# Shaping a minibinder against a phage helix-turn-helix protein

A tryptophan marks one end of the target site, beside a hydrophobic strip bordered by charged side chains. The target is a helix-turn-helix DNA binding domain protein from unclassified Caudoviricetes, and an 89-residue minibinder lays two helices across it.

Target sequence: MQVSRREEALAKELYEHDMGIHQAEDMPWEQQIDRVTTMYRRLASTIVNSRWFKKELDSSFYRGKNSR

Starting binder: MSAEERREALRENAEQFYETLEEIDREGVRYIARDLERALEATDDEEERRRARREHRRKLRRNQRWKRSTAEFFERLVEAFLEEIEAEE

Backbone model:
């Protein structure tokens, strides 16, 4: 599976965020198996390929039950 | 694109992101269930079966923590982009 450079970077950011919060025995992104890295690439793809990514927008859905 | 169109595009993306997150969650839970099934089919030893069940529960908890953490990351990413939009207007 081929992904854009930006998708890969975002996928790695997601992975490192998860590892930084929840794991003491982290494995570097570059050593992780394809099944795991594919999970993050799928999520990153929804962001990088969206119309809004190039056009930054306000959104009320971000504020769901959490705020006003 | 207008500000209103940008906001709508972001809503559409959030819907796609969460839909994909739910799909991955379901796939992960199924994978974890199949892993337990194979472990139990491979042995009649009670200690090995108990260990497999403990591991199963641990994997499910990790999956739930993963899902929450991933959603939180997305929400923070969206907030950061919203701030950038405001700064550019």
């Amino acid at each position: 599976m081929q992904v854009s450079r930006r998708e890969e970077a975002l996928a790695k950011e997601l992975y490192e965020h998860d590892m930084g919060i929840h794991q003491a025995e982290d494995m570097p992104w570059e050593q992780q198996i394809d099944r795991v890295t594919t999970m993050y690439r799928r999520l990153a793809s929804t962001i990088v390929n969206s119309r809004w990514f190039k056009k930054e927008l306000d959104s009320s859905f971000y504020r769901g039950k959490n705020s006003r | 694109m207008s500000a209103e169109e940008r906001r709508e595009a972001l809503r559409e993306n959030a819907e796609q992101f969460y839909e994909t997150l739910e799909e991955i969650d379901r796939e992960g839970v199924r994978y974890i269930a199949r892993d337990l099934e194979r472990a139990l089919e491979a042995t009649d030893d009670e200690e090995e079966r108990r260990r497999a069940r403990r591991e199963h529960r641990r994997k499910l908890r990790r999956n739930q923590r993963w899902k929450r953490s991933t959603a939180e990351f997305f929400e923070r990413l969206v907030e950061a982009f919203l701030e950038e939009i405001e700064a550019e207007e």

All structures and binding effects described here come from computation, not experiment. Each round alters the running best binder, and substitutions carry forward only where stated.

## Round 1: Gly28 to Asn

Gly28, in the binder's first helix, has no steady target contact. With Asn here, the design is predicted to bind better and becomes the running best. The new amide hydrogen bonds to target Arg35, probably helping by reaching a partner that glycine cannot.

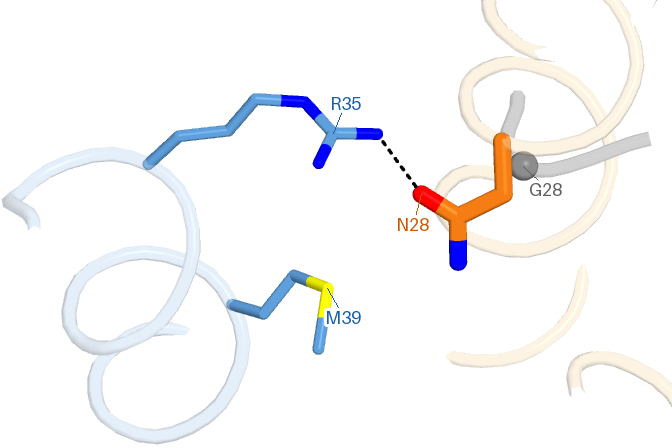
Gly28 to Asn, with the old residue in gray, the new in orange, and target Arg35 and Met39 in blue. Here and below, any dashes link polar atoms that lie close in one sampled model; the text goes by what most predictions agree on, which may be fewer bonds.

## Round 2: Glu12 to Arg

Glu12, in the first helix, pairs with target Arg51 in the starting model, though not steadily in the running best. The Arg variant scores far below the running best. Arg12 finds no lasting partner, and binder Ser69 loses a hydrogen bond to target His17. Repulsion from target Arg51 is a plausible cause.

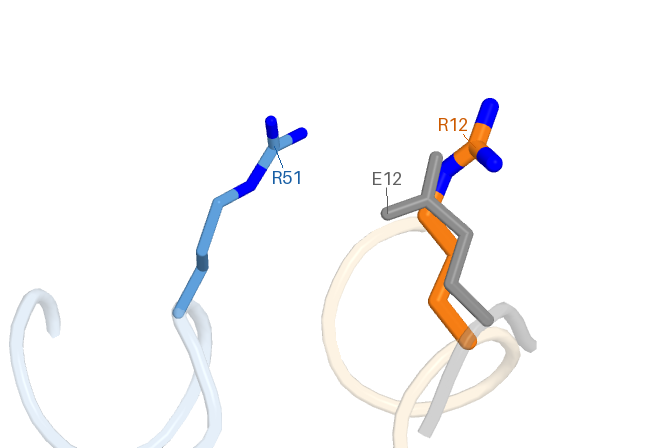
Glu12 to Arg, shown with target Arg51.

## Round 3: Arg6 to Asn

Early in the first helix, Arg6 forms a salt bridge with target Glu56. The substitution is predicted to be deleterious. Short, neutral Asn loses that bridge, which likely explains the decline, although the bond from binder Ser69 to target His17 also disappears.

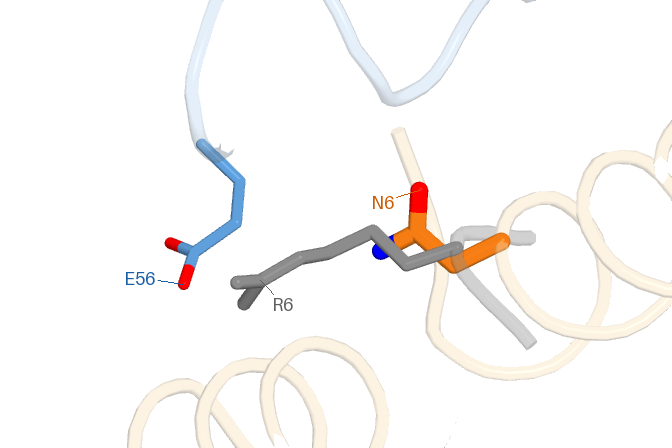
Arg6 to Asn, shown with target Glu56.

## Round 4: Asn13 to His

Asn13, in the first helix, rests against target Ser50 and Trp52 and hydrogen bonds to both Trp52 and the backbone of target Thr46. The His variant is predicted to bind far worse. It cannot be placed reliably on the target, suggesting that a ring cannot reproduce the compact amide's fit.

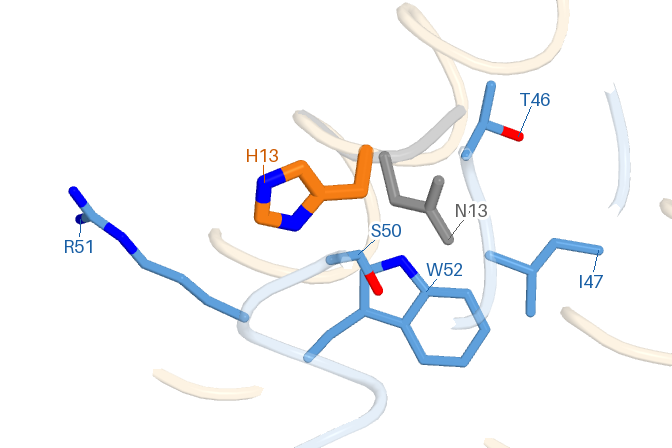
Asn13 to His, with target Thr46, Ile47, Ser50, Arg51 and Trp52.

## Round 5: Arg65 to Leu

Arg65, in the second helix, leans on target His22. Leu is predicted to be neutral and is not kept. That contact vanishes, while binder Thr70 gains a backbone hydrogen bond to target Asp18, so the loss may be minor or offset.

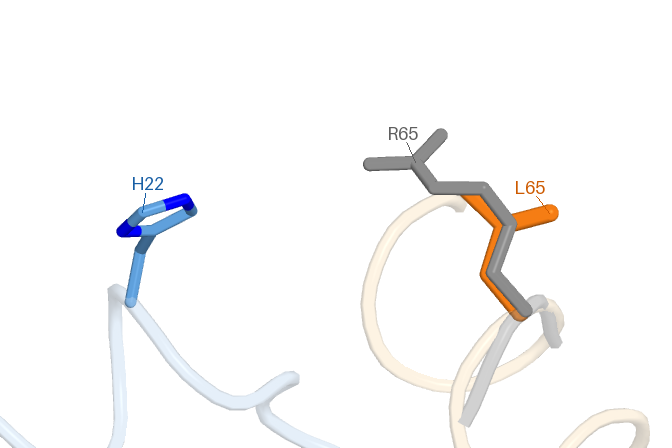
Arg65 to Leu, shown with target His22.

## Round 6: Phe74 to Leu

From the second helix, Phe74 meets target Ile47 in the hydrophobic strip. Leu underperforms in silico. The smaller side chain no longer holds that contact, and binder Ser69, Thr70 and Phe73 also lose interactions. Binder Trp66 newly touches target Leu43, hinting that the helix settles differently.

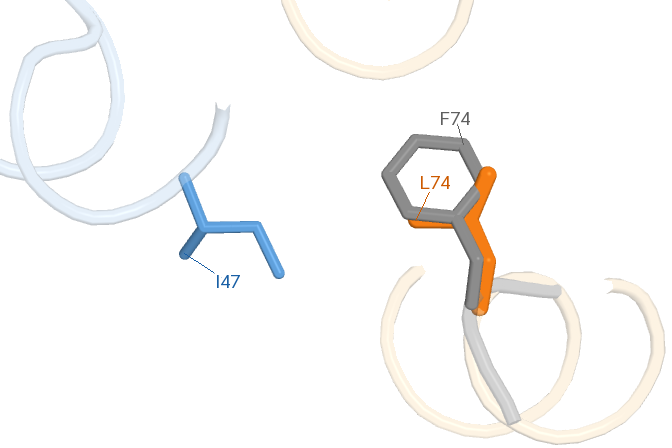
Phe74 to Leu, shown with target Ile47.

## Round 7: Phe74 to His

The same Phe74, lying against target Ile47, now becomes His. This substitution is predicted to be tolerated, with no gain, so Phe stays. His preserves the contact, although binder Ser69 and Thr70 lose hydrogen bonds. Taken with the Leu result, this suggests that a flat ring matters more here than hydrophobicity alone.

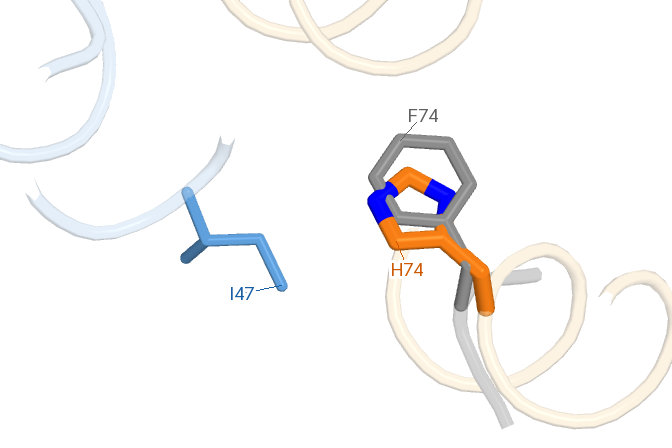
Phe74 to His, shown with target Ile47.

## Round 8: Ile24 to Pro

Ile24, midway along the first helix, nestles among target Met39, Arg42 and Leu43. Pro is predicted to be severely damaging. No trustworthy bound arrangement emerges. Proline lacks the backbone amide hydrogen that a helix needs, so it probably distorts the scaffold as well as removing hydrophobic bulk.

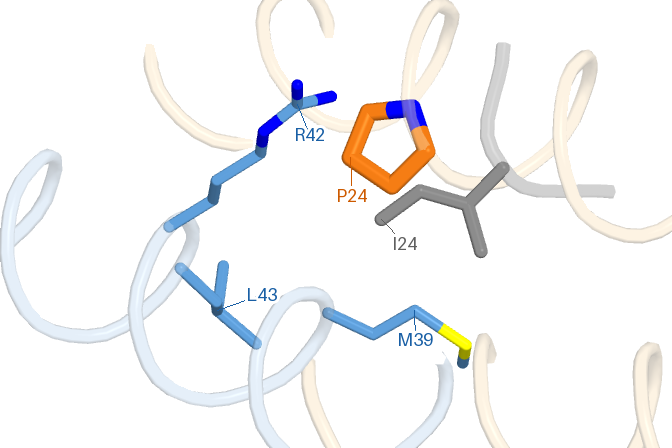
Ile24 to Pro, with target Met39, Arg42 and Leu43.

## Round 9: Met1 to Leu, Arg65 to Lys and Phe81 to Leu

The binder's terminal Met1 touches target Lys55. In the second helix, Arg65 meets target His22, and Phe81 covers target Trp52 and Glu56. The combination scores below the running best. Leu1 only grazes target Arg51, Lys65 keeps its partner, and Leu81 retains just target Trp52. Thinner packing may be responsible, but no single substitution can be blamed.

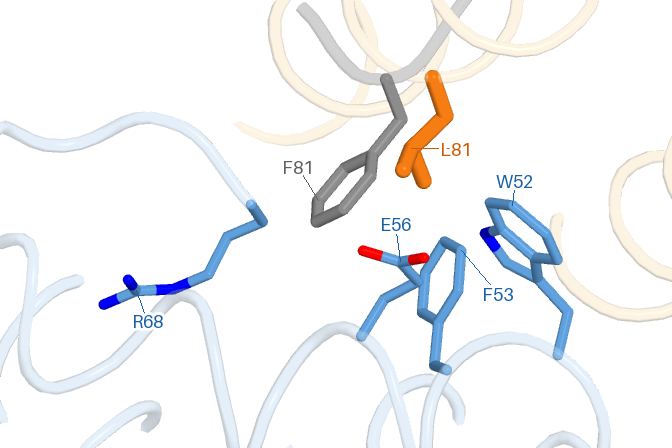
Phe81 to Leu, with target Trp52, Phe53, Glu56 and Arg68.

## Round 10: Ala9 to Thr

Ala9, in the first helix, sets its methyl group against target Trp52. The Thr variant is predicted to bind much worse. That contact survives, but binder Phe73 parts from target Leu10 and Glu13, and binder Ser69 from target His17. A branched side chain in tight quarters may shift the whole binder.

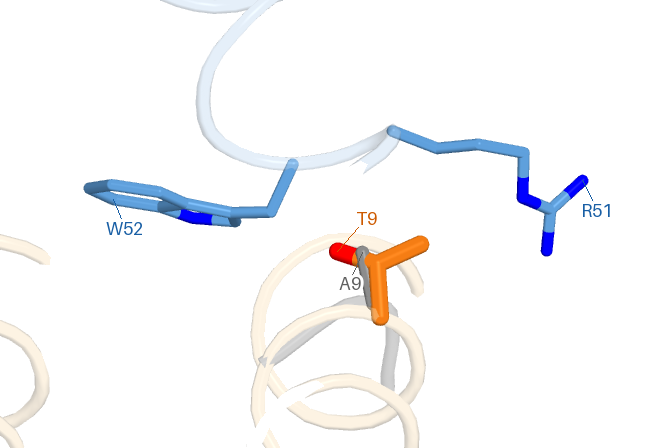
Ala9 to Thr, with target Arg51 and Trp52.

## Round 11: Ala9 to Ile

Ile next replaces Ala9 against target Trp52. It underperforms badly in silico. Ile touches both target Arg51 and Trp52, so the contacts alone do not explain the result. Both Thr and Ile are larger than Ala and branch at the beta carbon, suggesting crowding or a less stable helix.

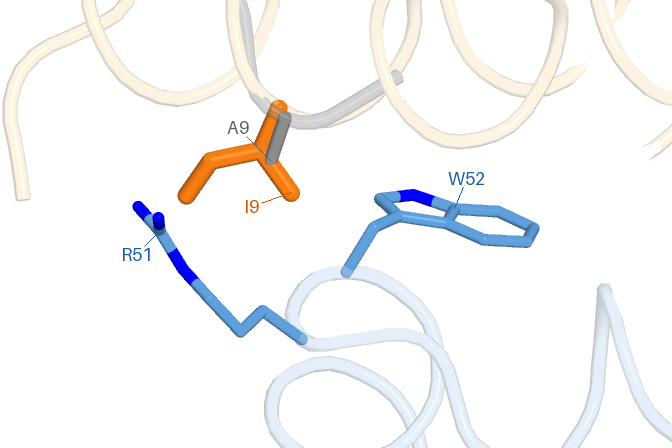
Ala9 to Ile, with target Arg51 and Trp52.

## Round 12: Trp66 to Phe

Trp66, in the second helix, hydrogen bonds to target Asp18 and Tyr40 and touches target Met39. Phe is predicted to be advantageous and joins the running best. It gives up those bonds but fits against target Asp18, Met39, Tyr40 and Leu43, while binder Ser69 gains packing with target Asp18. The smaller ring seems to sit well enough to outweigh the lost polar interactions.

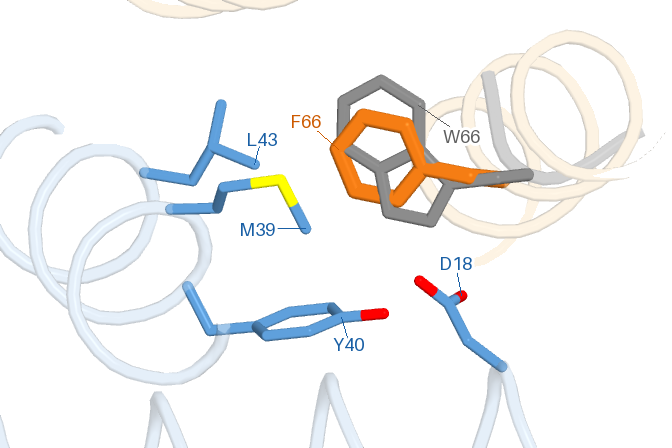
Trp66 to Phe, with target Asp18, Met39, Tyr40 and Leu43.

## Round 13: Tyr18 to Phe, Arg34 to Glu and Phe81 to Met

Tyr18 and Arg34, in the first helix, have no persistent target partners, whereas Phe81 contacts target Trp52 and Glu56. This variant outperforms the running best in silico, and all three substitutions carry forward. Met81 keeps the same partners and the other two gain none, so contacts offer no clear explanation. Flexible Met may fit better, or the other changes may affect the binder's stability or charge.

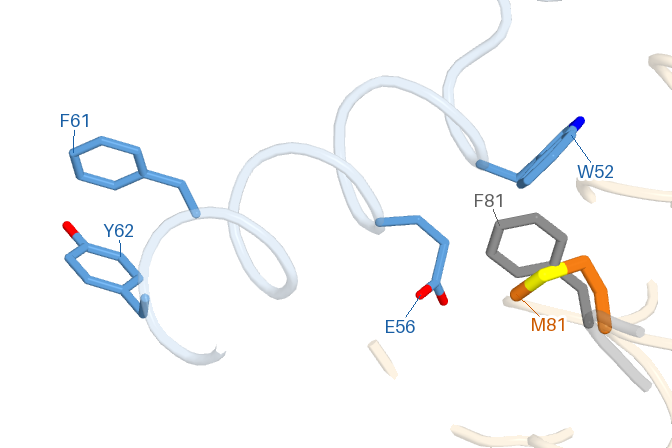
Phe81 to Met, with target Trp52, Glu56, Phe61 and Tyr62.

## Round 14: Gln16 to Ser, Tyr31 to Asp and Phe66 to Trp

In the first helix, Gln16 touches target Thr46 and Tyr31 lies along target Arg35. Phe66 sits among target Asp18, Met39, Tyr40 and Leu43. Together, the substitutions are predicted to be strongly deleterious.

Ser16 scarcely reaches target Thr46, Asp31 forms a salt bridge with target Arg35, and Trp66 regains its hydrogen bonds but leaves target Leu43. Binder Asn13 also loses its bond to target Trp52. The new polar interactions apparently cannot repay the losses, though individual effects are unresolved.

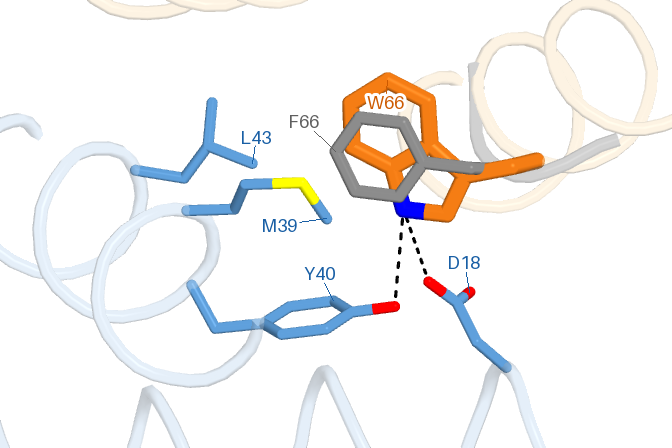
Phe66 to Trp, with target Asp18, Met39, Tyr40 and Leu43.

## Round 15: Asn28 to Gly, Tyr31 to Arg and Phe66 to Trp

Binder Asn28 and Tyr31 both engage target Arg35, while Phe66 occupies the patch around target Met39. The variant scores far below the running best. Gly28 forfeits the hydrogen bond, Arg31 brings positive charge close to target Arg35, and Trp66 again misses target Leu43. Undoing two earlier gains while adding repulsion probably accounts for the drop.

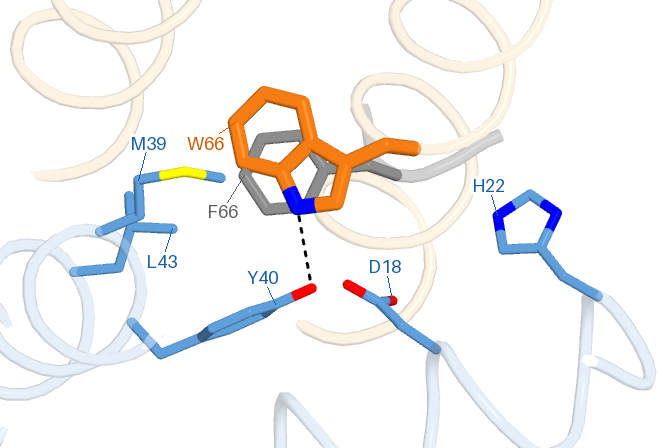
Phe66 to Trp, with target Asp18, His22, Met39, Tyr40 and Leu43.

## Round 16: Gln16 to Ala

Gln16, which rests on target Thr46, now changes alone. Ala scores about level with the running best and is not adopted. It only brushes the threonine, and binder Asn13 loses its hydrogen bonds to the target. Alanine's strong helix preference may compensate, or those bonds may matter less than the fit of Asn13.

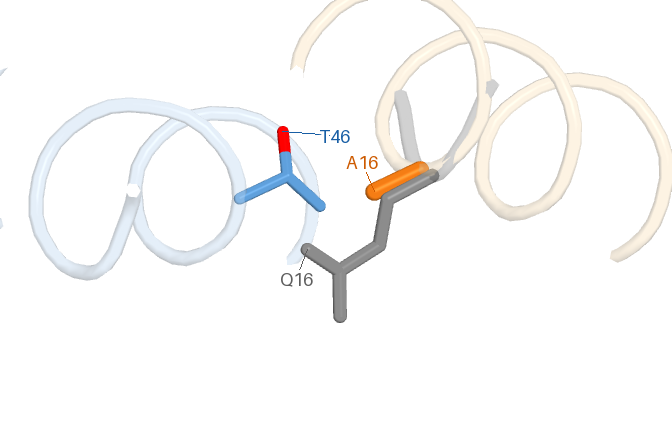
Gln16 to Ala, shown with target Thr46.

## Round 17: Glu27 to Gln

Glu27, in the first helix, makes a salt bridge with target Arg42. With Gln, the design is predicted to bind worse. A hydrogen bond replaces the bridge, and neighboring binder Asn28 loses its bond to target Arg35. Because Glu and Gln are similar in shape, the negative charge is probably what counts.

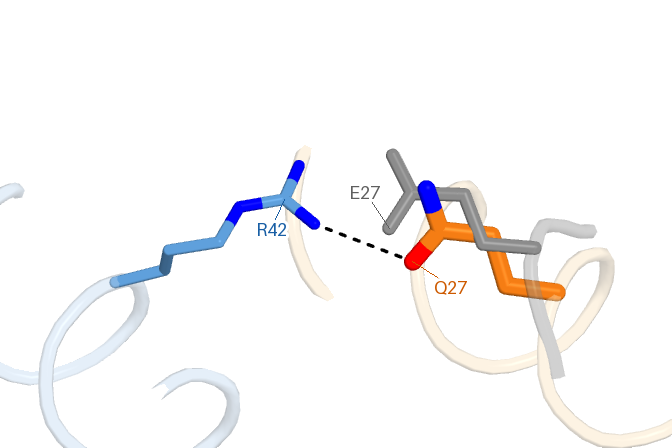
Glu27 to Gln, shown with target Arg42.

## The final design

The overall best is the design from round 13, which is predicted to bind far better than the start. It carries Tyr18 to Phe, Gly28 to Asn, Arg34 to Glu, Trp66 to Phe and Phe81 to Met.

Final binder: MSAEERREALRENAEQFFETLEEIDRENVRYIAEDLERALEATDDEEERRRARREHRRKLRRNQRFKRSTAEFFERLVEAMLEEIEAEE

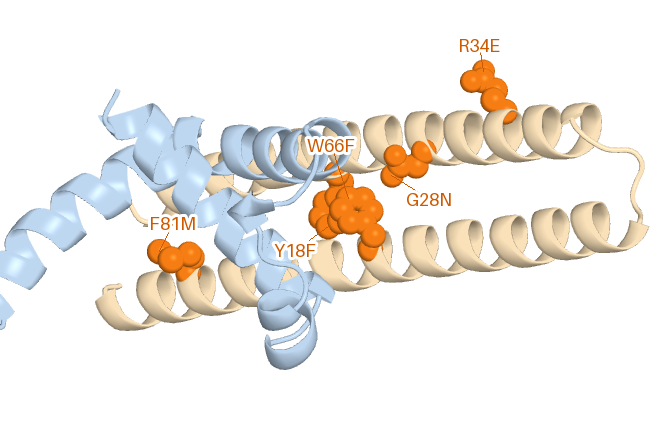
The final complex, with the target in pale blue, the binder in pale orange and side chains that differ from the start as orange spheres.

## What this target wants from a binder

The predictions favor a close fit around target Trp52: a small Ala at binder position 9, a compact Asn at 13, and nonpolar cover from positions 10, 77 and 81. Met81 is supported only as part of a combination.

Along target Met39, Leu43 and Ile47, they favor hydrophobic Ile at binder position 24, Phe over Trp at 66, and a flat ring at 74. Binder Phe17, Thr20 and Leu21 also line this strip, and Phe73 covers an adjoining patch, though none of these is varied.

At the edges, the models prefer complementary partners: binder Arg6 for target Glu56, binder Glu12 for target Arg51, binder Glu27 for target Arg42, and binder Asn28 for target Arg35. Binder positions 16 and 65 appear more permissive.

The predictions argue against beta-branched residues at binder position 9, His at 13, Pro at 24, Leu at 74, positive charge beside the target's arginines, and neutralizing the salt bridges at 6 and 27.